Editing a nanobody against a GSKIP domain-containing protein

We start with a nanobody of 115 residues, set against a GSKIP domain-containing protein from Ogataea. Every structure and every change in binding here comes from computation, with nothing measured.

The starting nanobody: EVQLVESGGGLVQAGESLRLSCAASGSSISGLVVGWYRQPPGKQREGVAAIFSEGYTRYAESVKGRFAISKANAKNTVYLQMNSLRPEDTAVYYCKVDRIFSSYWGQGTQVTVSS

The target, possibly one domain of the full protein: MDQYYELQQVTREYDEGSFFSKIEVDKNELQIDLTTLECEHYIVKVCENGWYTNTSTQYFPTFESLANHISPRFQQQWLIRVNEKLHAI

This is the structural model for those sequences.
Amino acid sequence: MDQYYELQQVTREYDEGSFFSKIEVDKNELQIDLTTLECEHYIVKVCENGWYTNTSTQYFPTFESLANHISPRFQQQWLIRVNEKLHAI
Amino acid sequence: EVQLVESGGGLVQAGESLRLSCAASGSSISGLVVGWYRQPPGKQREGVAAIFSEGYTRYAESVKGRFAISKANAKNTVYLQMNSLRPEDTAVYYCKVDRIFSSYWGQGTQVTVSS
């Protein structure tokens, strides 16, 4: 698996500022340095078991499912976008 | 790097059923919106159905009650059950996976409904 590529793709996806205060990939540590809109800081990594943070042993199948778990404001913004996509049908 | 492969299309008679599959690889579709779109001959591509999760689905008015979308996260696959098919359902059917800003499309599978 290409961990750096996965981390980079997620960082580019959410680097718009509306979902997080800060999201930056660190190639040397193979991690994302994440600050939520709640101003909470997380180290995010990915492996074959999924996505995880420095504060938990829980694995998530996607970055979005992890982000939904740790950030209520991400969840609010994300559900708005999900609803828009569903209504486009 | 999500790759999508549609299957299950074919030629059927009006009133029959087909089940389309969209198998995803390269990334999990858990927590993502997956949709089915179709392009009838000579027409623009149109939305058919979308699913985020069980209970969070939408259908085009023309297919409500006849088509059912479902997601099997363990198989990384989305299905479209198409019942009571009509000639106007004839189209190439495409699977689409959406992140917030990025989208990934399959190559499509042909469904032809004869009268």
């Amino acid at each position: 698996m290409d961990q750096y590529y996965e981390l980079q793709q997620v960082t580019r996806e959410y680097d718009e500022g509306s979902f997080f205060s800060k999201i930056e990939v660190d190639k040397n540590e193979l991690q994302i340095d994440l600050t939520t809109l709640e101003c909470e800081h997380y180290i995010v990594k990915v492996c074959e078991n999924g996505w995880y943070t420095n504060t938990s042993t829980q694995y998530f199948p996607t970055f979005e499912s992890l982000a939904n778990h740790i950030s209520p404001r991400f969840q609010q913004q994300w559900l708005i976008r999900v609803n828009e996509k569903l209504h486009a049908i | 790097e999500v790759q999508l492969v549609e299957s299950g299309g074919g030629l059927v008679q009006a009133g029959e059923s087909l089940r389309l599959s969209c198998a995803a690889s390269g990334s999990s579709i858990s927590g993502l919106v997956v949709g089915w779109y179709r392009q009838p001959p000579g027409k623009q591509r149109e939305g058919v159905a979308a699913i985020f999760s069980e209970g969070y689905t939408r259908y085009a008015e023309s297919v409500k009650g006849r088509f059912a979308i479902s997601k099997a996260n363990a198989k990384n696959t989305v299905y479209l059950q198409m019942n009571s098919l009509r000639p106007e359902d004839t189209a190439v059917y495409y699977c689409k996976v959406d992140r917030i800003f990025s989208s990934y499309w399959g190559q499509g599978t042909q469904v032809t409904v004869s009268s």

Residues are numbered sequentially along each chain, not by an antibody scheme. The binder's CDR3 lies along the target's E13 and tucks I100 among the target's Y14, F19, W78 and R81. CDR1 reaches the target's P61, T62 and E64. CDR2 and its neighbours cover the target's last helix and tail, from W78 to I89.

All edits are in the binder. Each candidate is built on, and compared with, the best design so far, which we call the template.

Candidate 1. We begin with R58N/I100V. In CDR2, R58 touches the target's L86 and hydrogen-bonds to H87, while in CDR3, I100 sits in that largely aromatic pocket. Scoring the pair suggests better binding, and it becomes the template. N58 hydrogen-bonds to the backbone of the target's L86, V100 keeps the isoleucine's contacts, and the binder's A50 and F52 now meet L86. The shorter side chains may let CDR2 settle closer, though we cannot separate the edits.

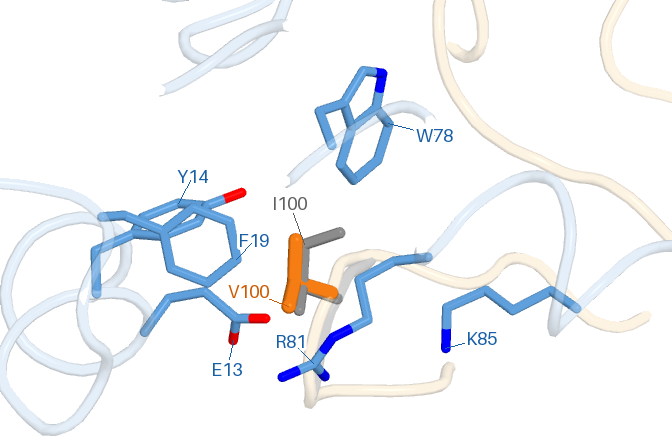
I100V among the target's E13, Y14, F19, W78, R81 and K85, with the old side chain gray, the new one orange and the target blue. Only one of the repeated predictions is pictured each time, with dashes for its possible hydrogen bonds; only those that persist from model to model count as bonds in the text.

Candidate 2. Next is N58R/R99G. N58 has its new bond to the target's L86, and R99 in CDR3 forms a salt bridge with the target's E64. The predicted grip loosens greatly, and no reliable pose emerges. The starting design accommodates arginine at 58, so suspicion falls mainly on the glycine, which removes the charge pair and makes the loop more flexible.

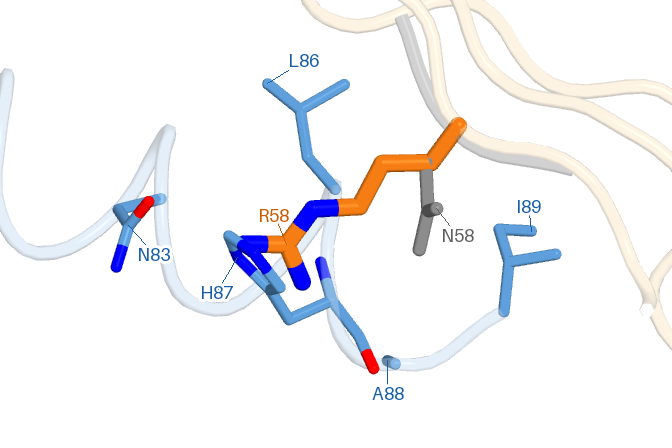
N58R laid onto the template's pose, near the target's L86, H87 and I89.

Candidate 3. Consider Y59R/S102G. Y59 in CDR2 only grazes the target's I89, whereas S102 in CDR3 hydrogen-bonds to the target's E13 through both backbone and side chain. The pair sharply weakens predicted binding, leaving no trustworthy placement. Losing the serine hydroxyl is a plausible cause, though the new arginine may contribute.

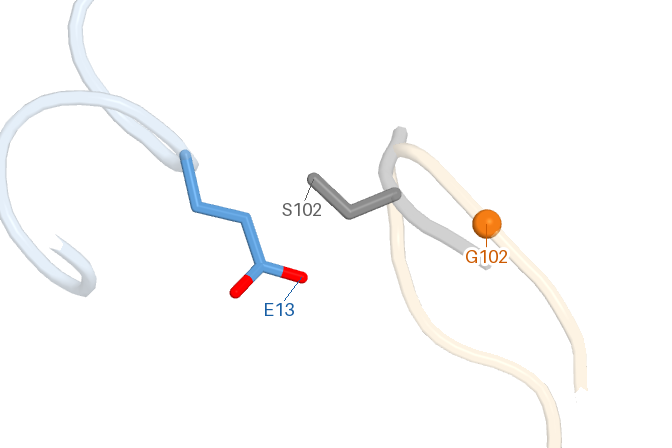
S102G beside the target's E13.

Candidate 4. Now take L32G/F101Y. L32 in CDR1 rests against the target's E64 and W78, and F101 in CDR3 against the target's E13, F19 and R81. These edits within the binding region strongly disfavor predicted binding, and the pose becomes uncertain. Tyrosine adds only a hydroxyl, while glycine removes a whole side chain, so L32G seems the likelier cause.

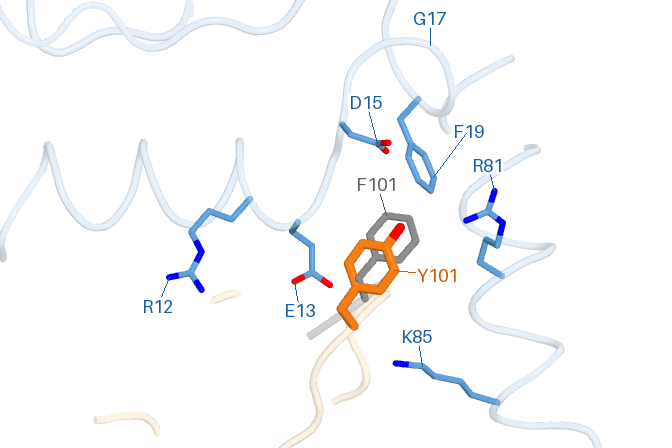
F101Y near the target's E13, D15, F19 and R81.

Candidate 5. In G31T/F52P, the CDR1 glycine just brushes the target's W78, and the CDR2 phenylalanine lies on the target's V82 and L86. Scoring suggests poorer binding, and the nanobody shifts. P52 touches the target's W78 and V82, while T31 makes only glancing contact. CDR1 trades its hold on the target's P61 and T62 for a hydrogen bond from S30 to E64. Proline may be too small and rigid to replace the aromatic ring, but either edit could drive the shift.

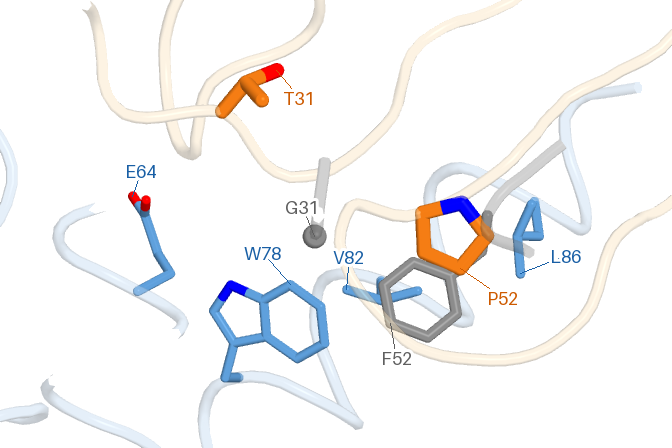
F52P and G31T with the target's E64, W78, V82 and L86.

Candidate 6. F52Y/S102G changes that same ring over the target's V82 and L86, along with the serine bonded to the target's E13. The modelled grip loosens severely, with no dependable pose. Both candidates containing S102G have now fared this way, which points toward the serine, although a tyrosine hydroxyl could also suit that nonpolar patch poorly.

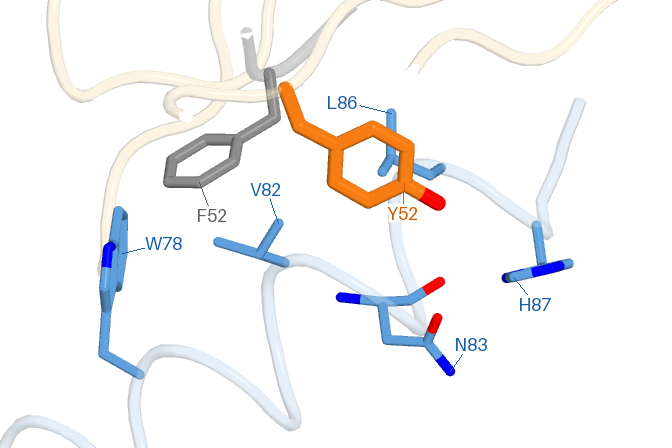
F52Y laid onto the template's pose, near the target's W78, V82 and L86.

Candidate 7. L32G/N58R replaces the leucine against the target's E64 and W78 and the asparagine bonded to the target's L86. This greatly weakens predicted binding, and the complex cannot be placed with confidence. Each edit has appeared in an earlier setback, so neither is isolated. Glycine at 32 may leave CDR1 too floppy.

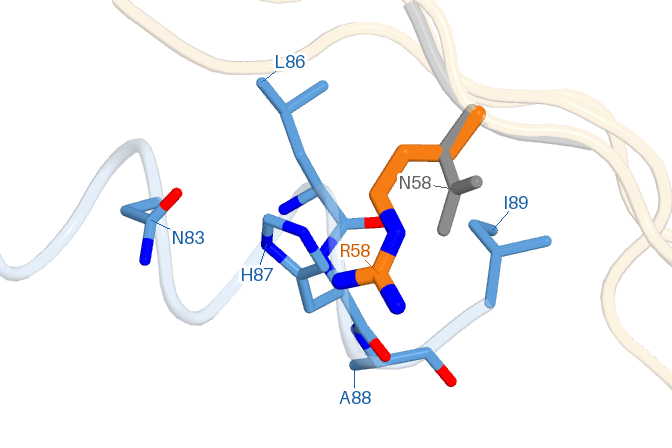
N58R on the template's pose, beside the target's N83, L86, H87 and I89.

Candidate 8. F101Y/S102T alters the ring touching the target's E13, F19 and R81, and the serine bonded to E13. The pair has a roughly neutral influence on predicted binding, and the template stays. T102 keeps the serine's hydrogen bonds, presumably because it also carries a hydroxyl. Y101 holds E13 but lets go of F19 and R81, so those ring contacts look dispensable. This also strengthens the case against L32G in candidate 4.

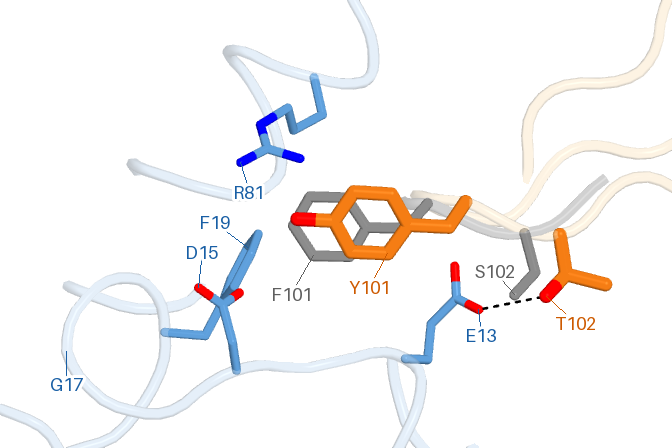
F101Y and S102T with the target's E13, F19 and R81.

Candidate 9. S28V/S30T/G31A falls entirely in CDR1. Both serines touch the target's P61, the backbone of S30 bonds to the target's T62, and G31 skims the target's W78. Scoring suggests much poorer binding, without a credible pose. Branched side chains might disturb the loop's shape, but the contacts do not explain so large an effect.

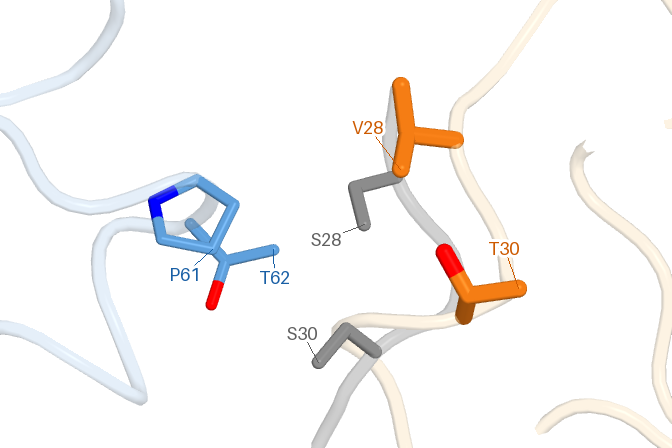
S28V and S30T beside the target's P61 and T62.

Candidate 10. With L32Q/Y56S, we change the leucine against the target's E64 and W78 and a CDR2 tyrosine at the edge of the target's L86. The predicted grip loosens drastically, and no pose is convincing. Both edits swap a sizeable hydrophobic surface for a polar group, which may cost packing against the target or within the nanobody.

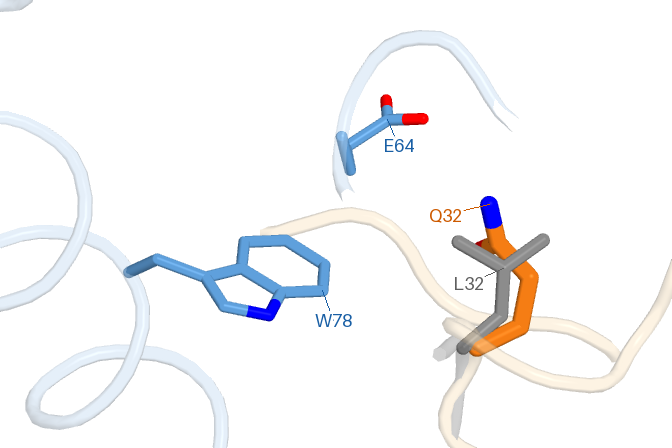
L32Q laid onto the template's pose, near the target's E64 and W78.

Candidate 11. S30Y/G31L/Y56F replaces the serine at the target's P61 and T62, the glycine near the target's W78, and the tyrosine near the target's L86. The combination weakens predicted binding and leaves the placement in doubt. Bulky, largely nonpolar groups at 30 and 31 may be a poor match for the polar T62 and E64 nearby.

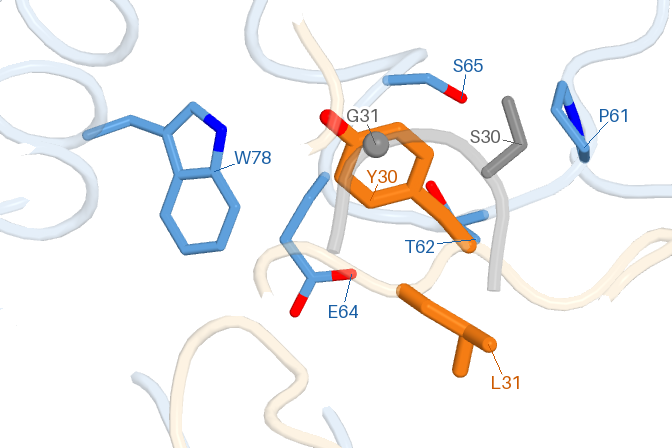
S30Y and G31L laid onto the template's pose, near the target's P61, T62, E64 and W78.

Candidate 12. S30R/G31D/F101R changes those same CDR1 residues, by the target's P61, T62 and W78, plus the ring against the target's E13, F19 and R81. These edits strongly favor predicted binding, and we have a new template. R101 keeps the backbone bond to E13 and forms a salt bridge with the target's D15. R30 stays on P61, while D31 hydrogen-bonds to T62 and leans on W78. Elsewhere, the binder's N58 gains the target's H87 and I89, and its L32 leaves E64. A positive charge plausibly suits the acidic stretch around D15, but the three edits share the credit.

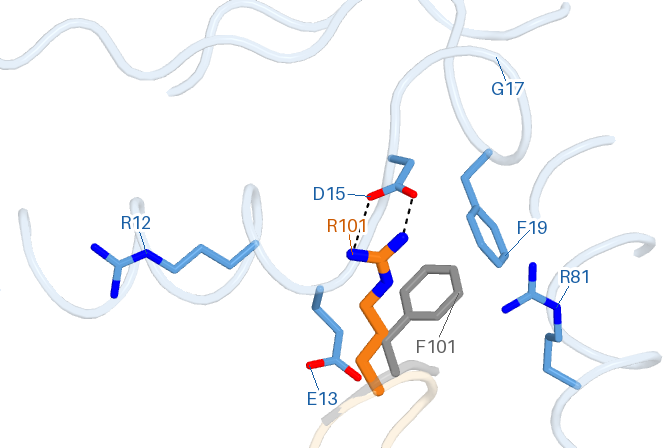
F101R with the target's R12, E13, D15, F19 and R81.

Candidate 13. We turn to L32M/Y56M. In this template L32 has no consistent contact with the target, and Y56 only grazes the target's L86. Scoring suggests much better binding, so this pair is carried forward too. M56 now packs against L86, where a flexible, nonpolar chain may fit better than a rigid ring. M32 still has no consistent partner, so the contacts cannot explain any part it plays.

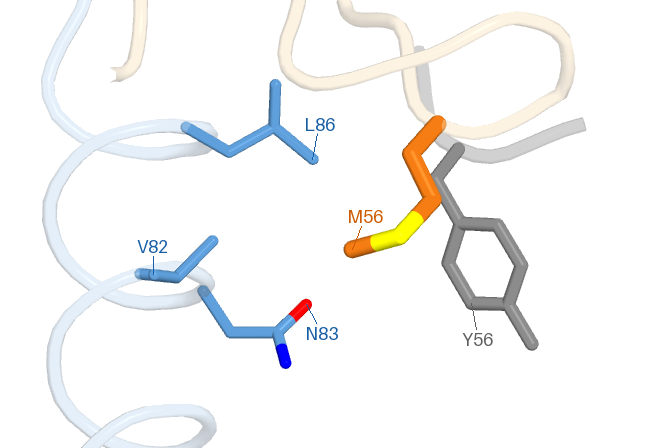
Y56M near the target's V82, N83 and L86.

Candidate 14. Next comes R30I/R101Y. R30 rests on the target's P61, and R101 pairs with the target's D15 while also bonding to the backbone of the target's R12. The computed grip loosens. I30 hardly reaches the target, just brushing T62. Y101 keeps the backbone bond to E13 and hydrogen-bonds to the target's R81, but gives up D15 and R12. The lost salt bridge is a likely cost, possibly along with the lost P61 contact.

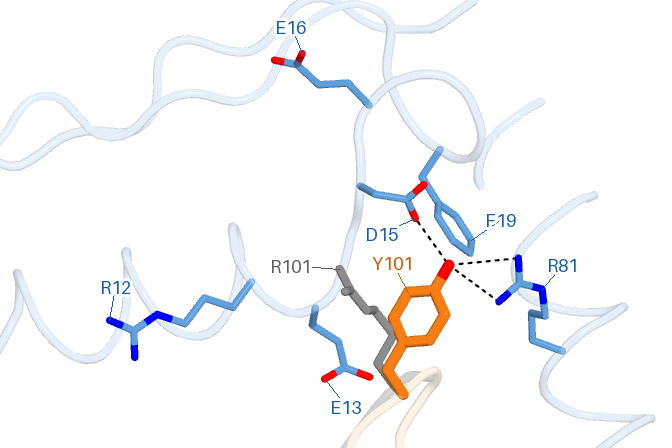
R101Y with the target's R12, E13, D15 and R81.

Candidate 15. In R99G/V100I, the arginine touches the target's E13 and pairs with E64, and the valine sits among the target's Y14, F19 and R81. The pair markedly weakens predicted binding, and no reliable pose remains. Isoleucine fits this pocket in the starting design, so removing R99 is again the likelier cause.

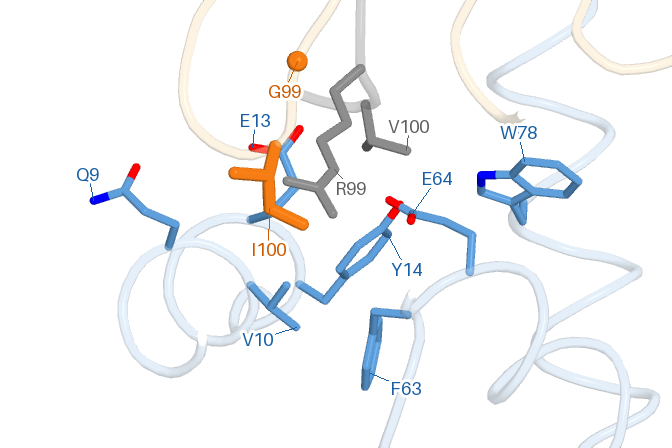
V100I and R99G laid onto the template's pose, near the target's E13, Y14, E64 and W78.

Candidate 16. For N58I/D98Q, recall that N58 bonds to the backbone of the target's L86 and touches H87 and I89. D98 in CDR3 lies against the target's K85. The edits heavily disfavor predicted binding, with no secure placement. Isoleucine's side chain cannot hydrogen-bond, and glutamine removes a negative charge next to a lysine, so either could be responsible.

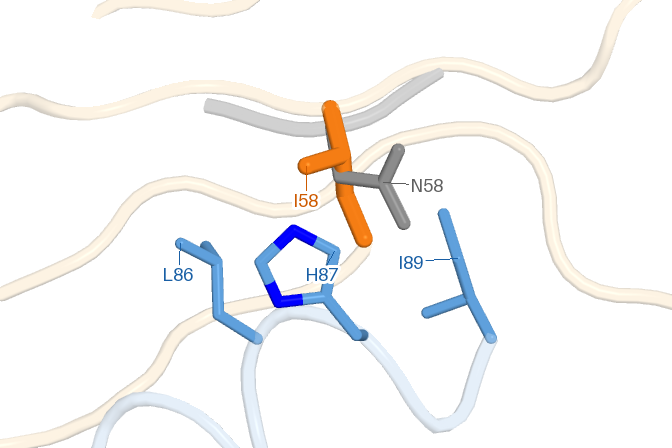
N58I laid onto the template's pose, beside the target's L86, H87 and I89.

Candidate 17. I51V/R99Y changes a CDR2 isoleucine that scarcely meets the target's L86, and the arginine between the target's E13 and E64. Scoring suggests far poorer binding, and the pose is unresolved. Tyrosine has bulk but no charge, which suggests that filling this space is not enough, although I51V may also unsettle the nanobody's own packing.

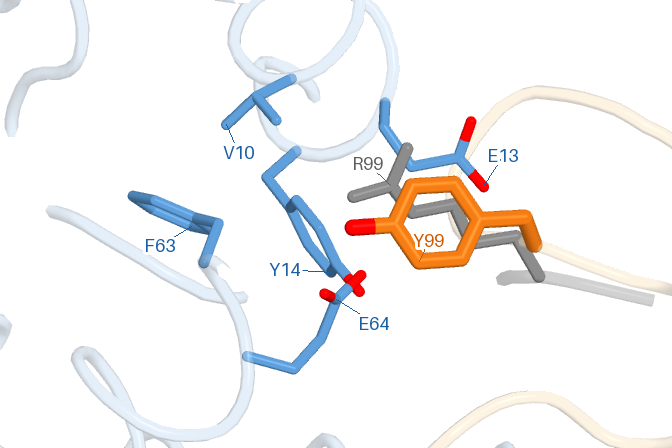
R99Y laid onto the template's pose, near the target's E13, Y14, F63 and E64.

The best design overall is candidate 13, which carries S30R/G31D/L32M/Y56M/R58N/I100V/F101R. It is predicted to bind far better than the start, with a confidently modelled interface in which the binder's E1 also hydrogen-bonds to the target's Y5.

Its sequence: EVQLVESGGGLVQAGESLRLSCAASGSSIRDMVVGWYRQPPGKQREGVAAIFSEGMTNYAESVKGRFAISKANAKNTVYLQMNSLRPEDTAVYYCKVDRVRSSYWGQGTQVTVSS

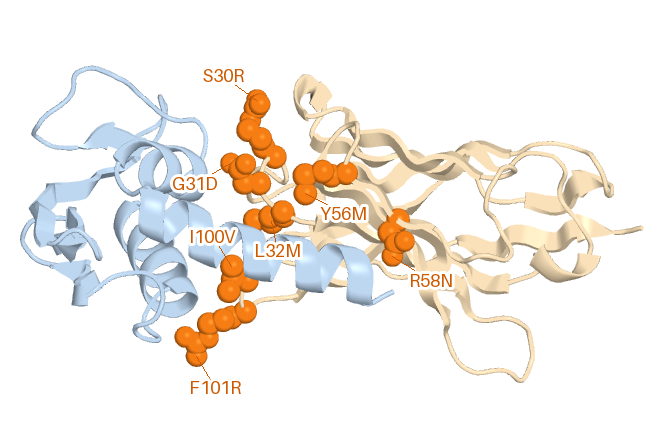
The whole final complex, with the target pale blue, the binder pale orange and the side chains that differ from the start as orange spheres.

So what does this target want? Edits always come in groups here, so advice on any one position is an inference. In CDR3, the predictions favor arginines at 99 and 101, paired with the target's E64 and D15. Between them they favor a branched nonpolar residue such as V100, against the target's Y14 and F19. They also favor a small hydroxyl-bearing residue at 102, helping the loop's backbone hold the target's E13, and keeping D98 beside the target's K85.

Along the target's last helix and tail, the predictions favor nonpolar cover from the binder's V33, Y37, A50, F52 and M56, with N58 bonded to the backbone of the target's L86. In CDR1 they favor R30 on the target's P61, D31 bonded to its T62, and a sizeable nonpolar residue at 32, even without a steady contact there.

They disfavor candidates with glycine at binder positions 32, 99 or 102, bulky nonpolar groups at 30 and 31, or proline or tyrosine at 52. Likewise, they disfavor those that give up the charges at 98 and 99 or the hydrogen bond at 58.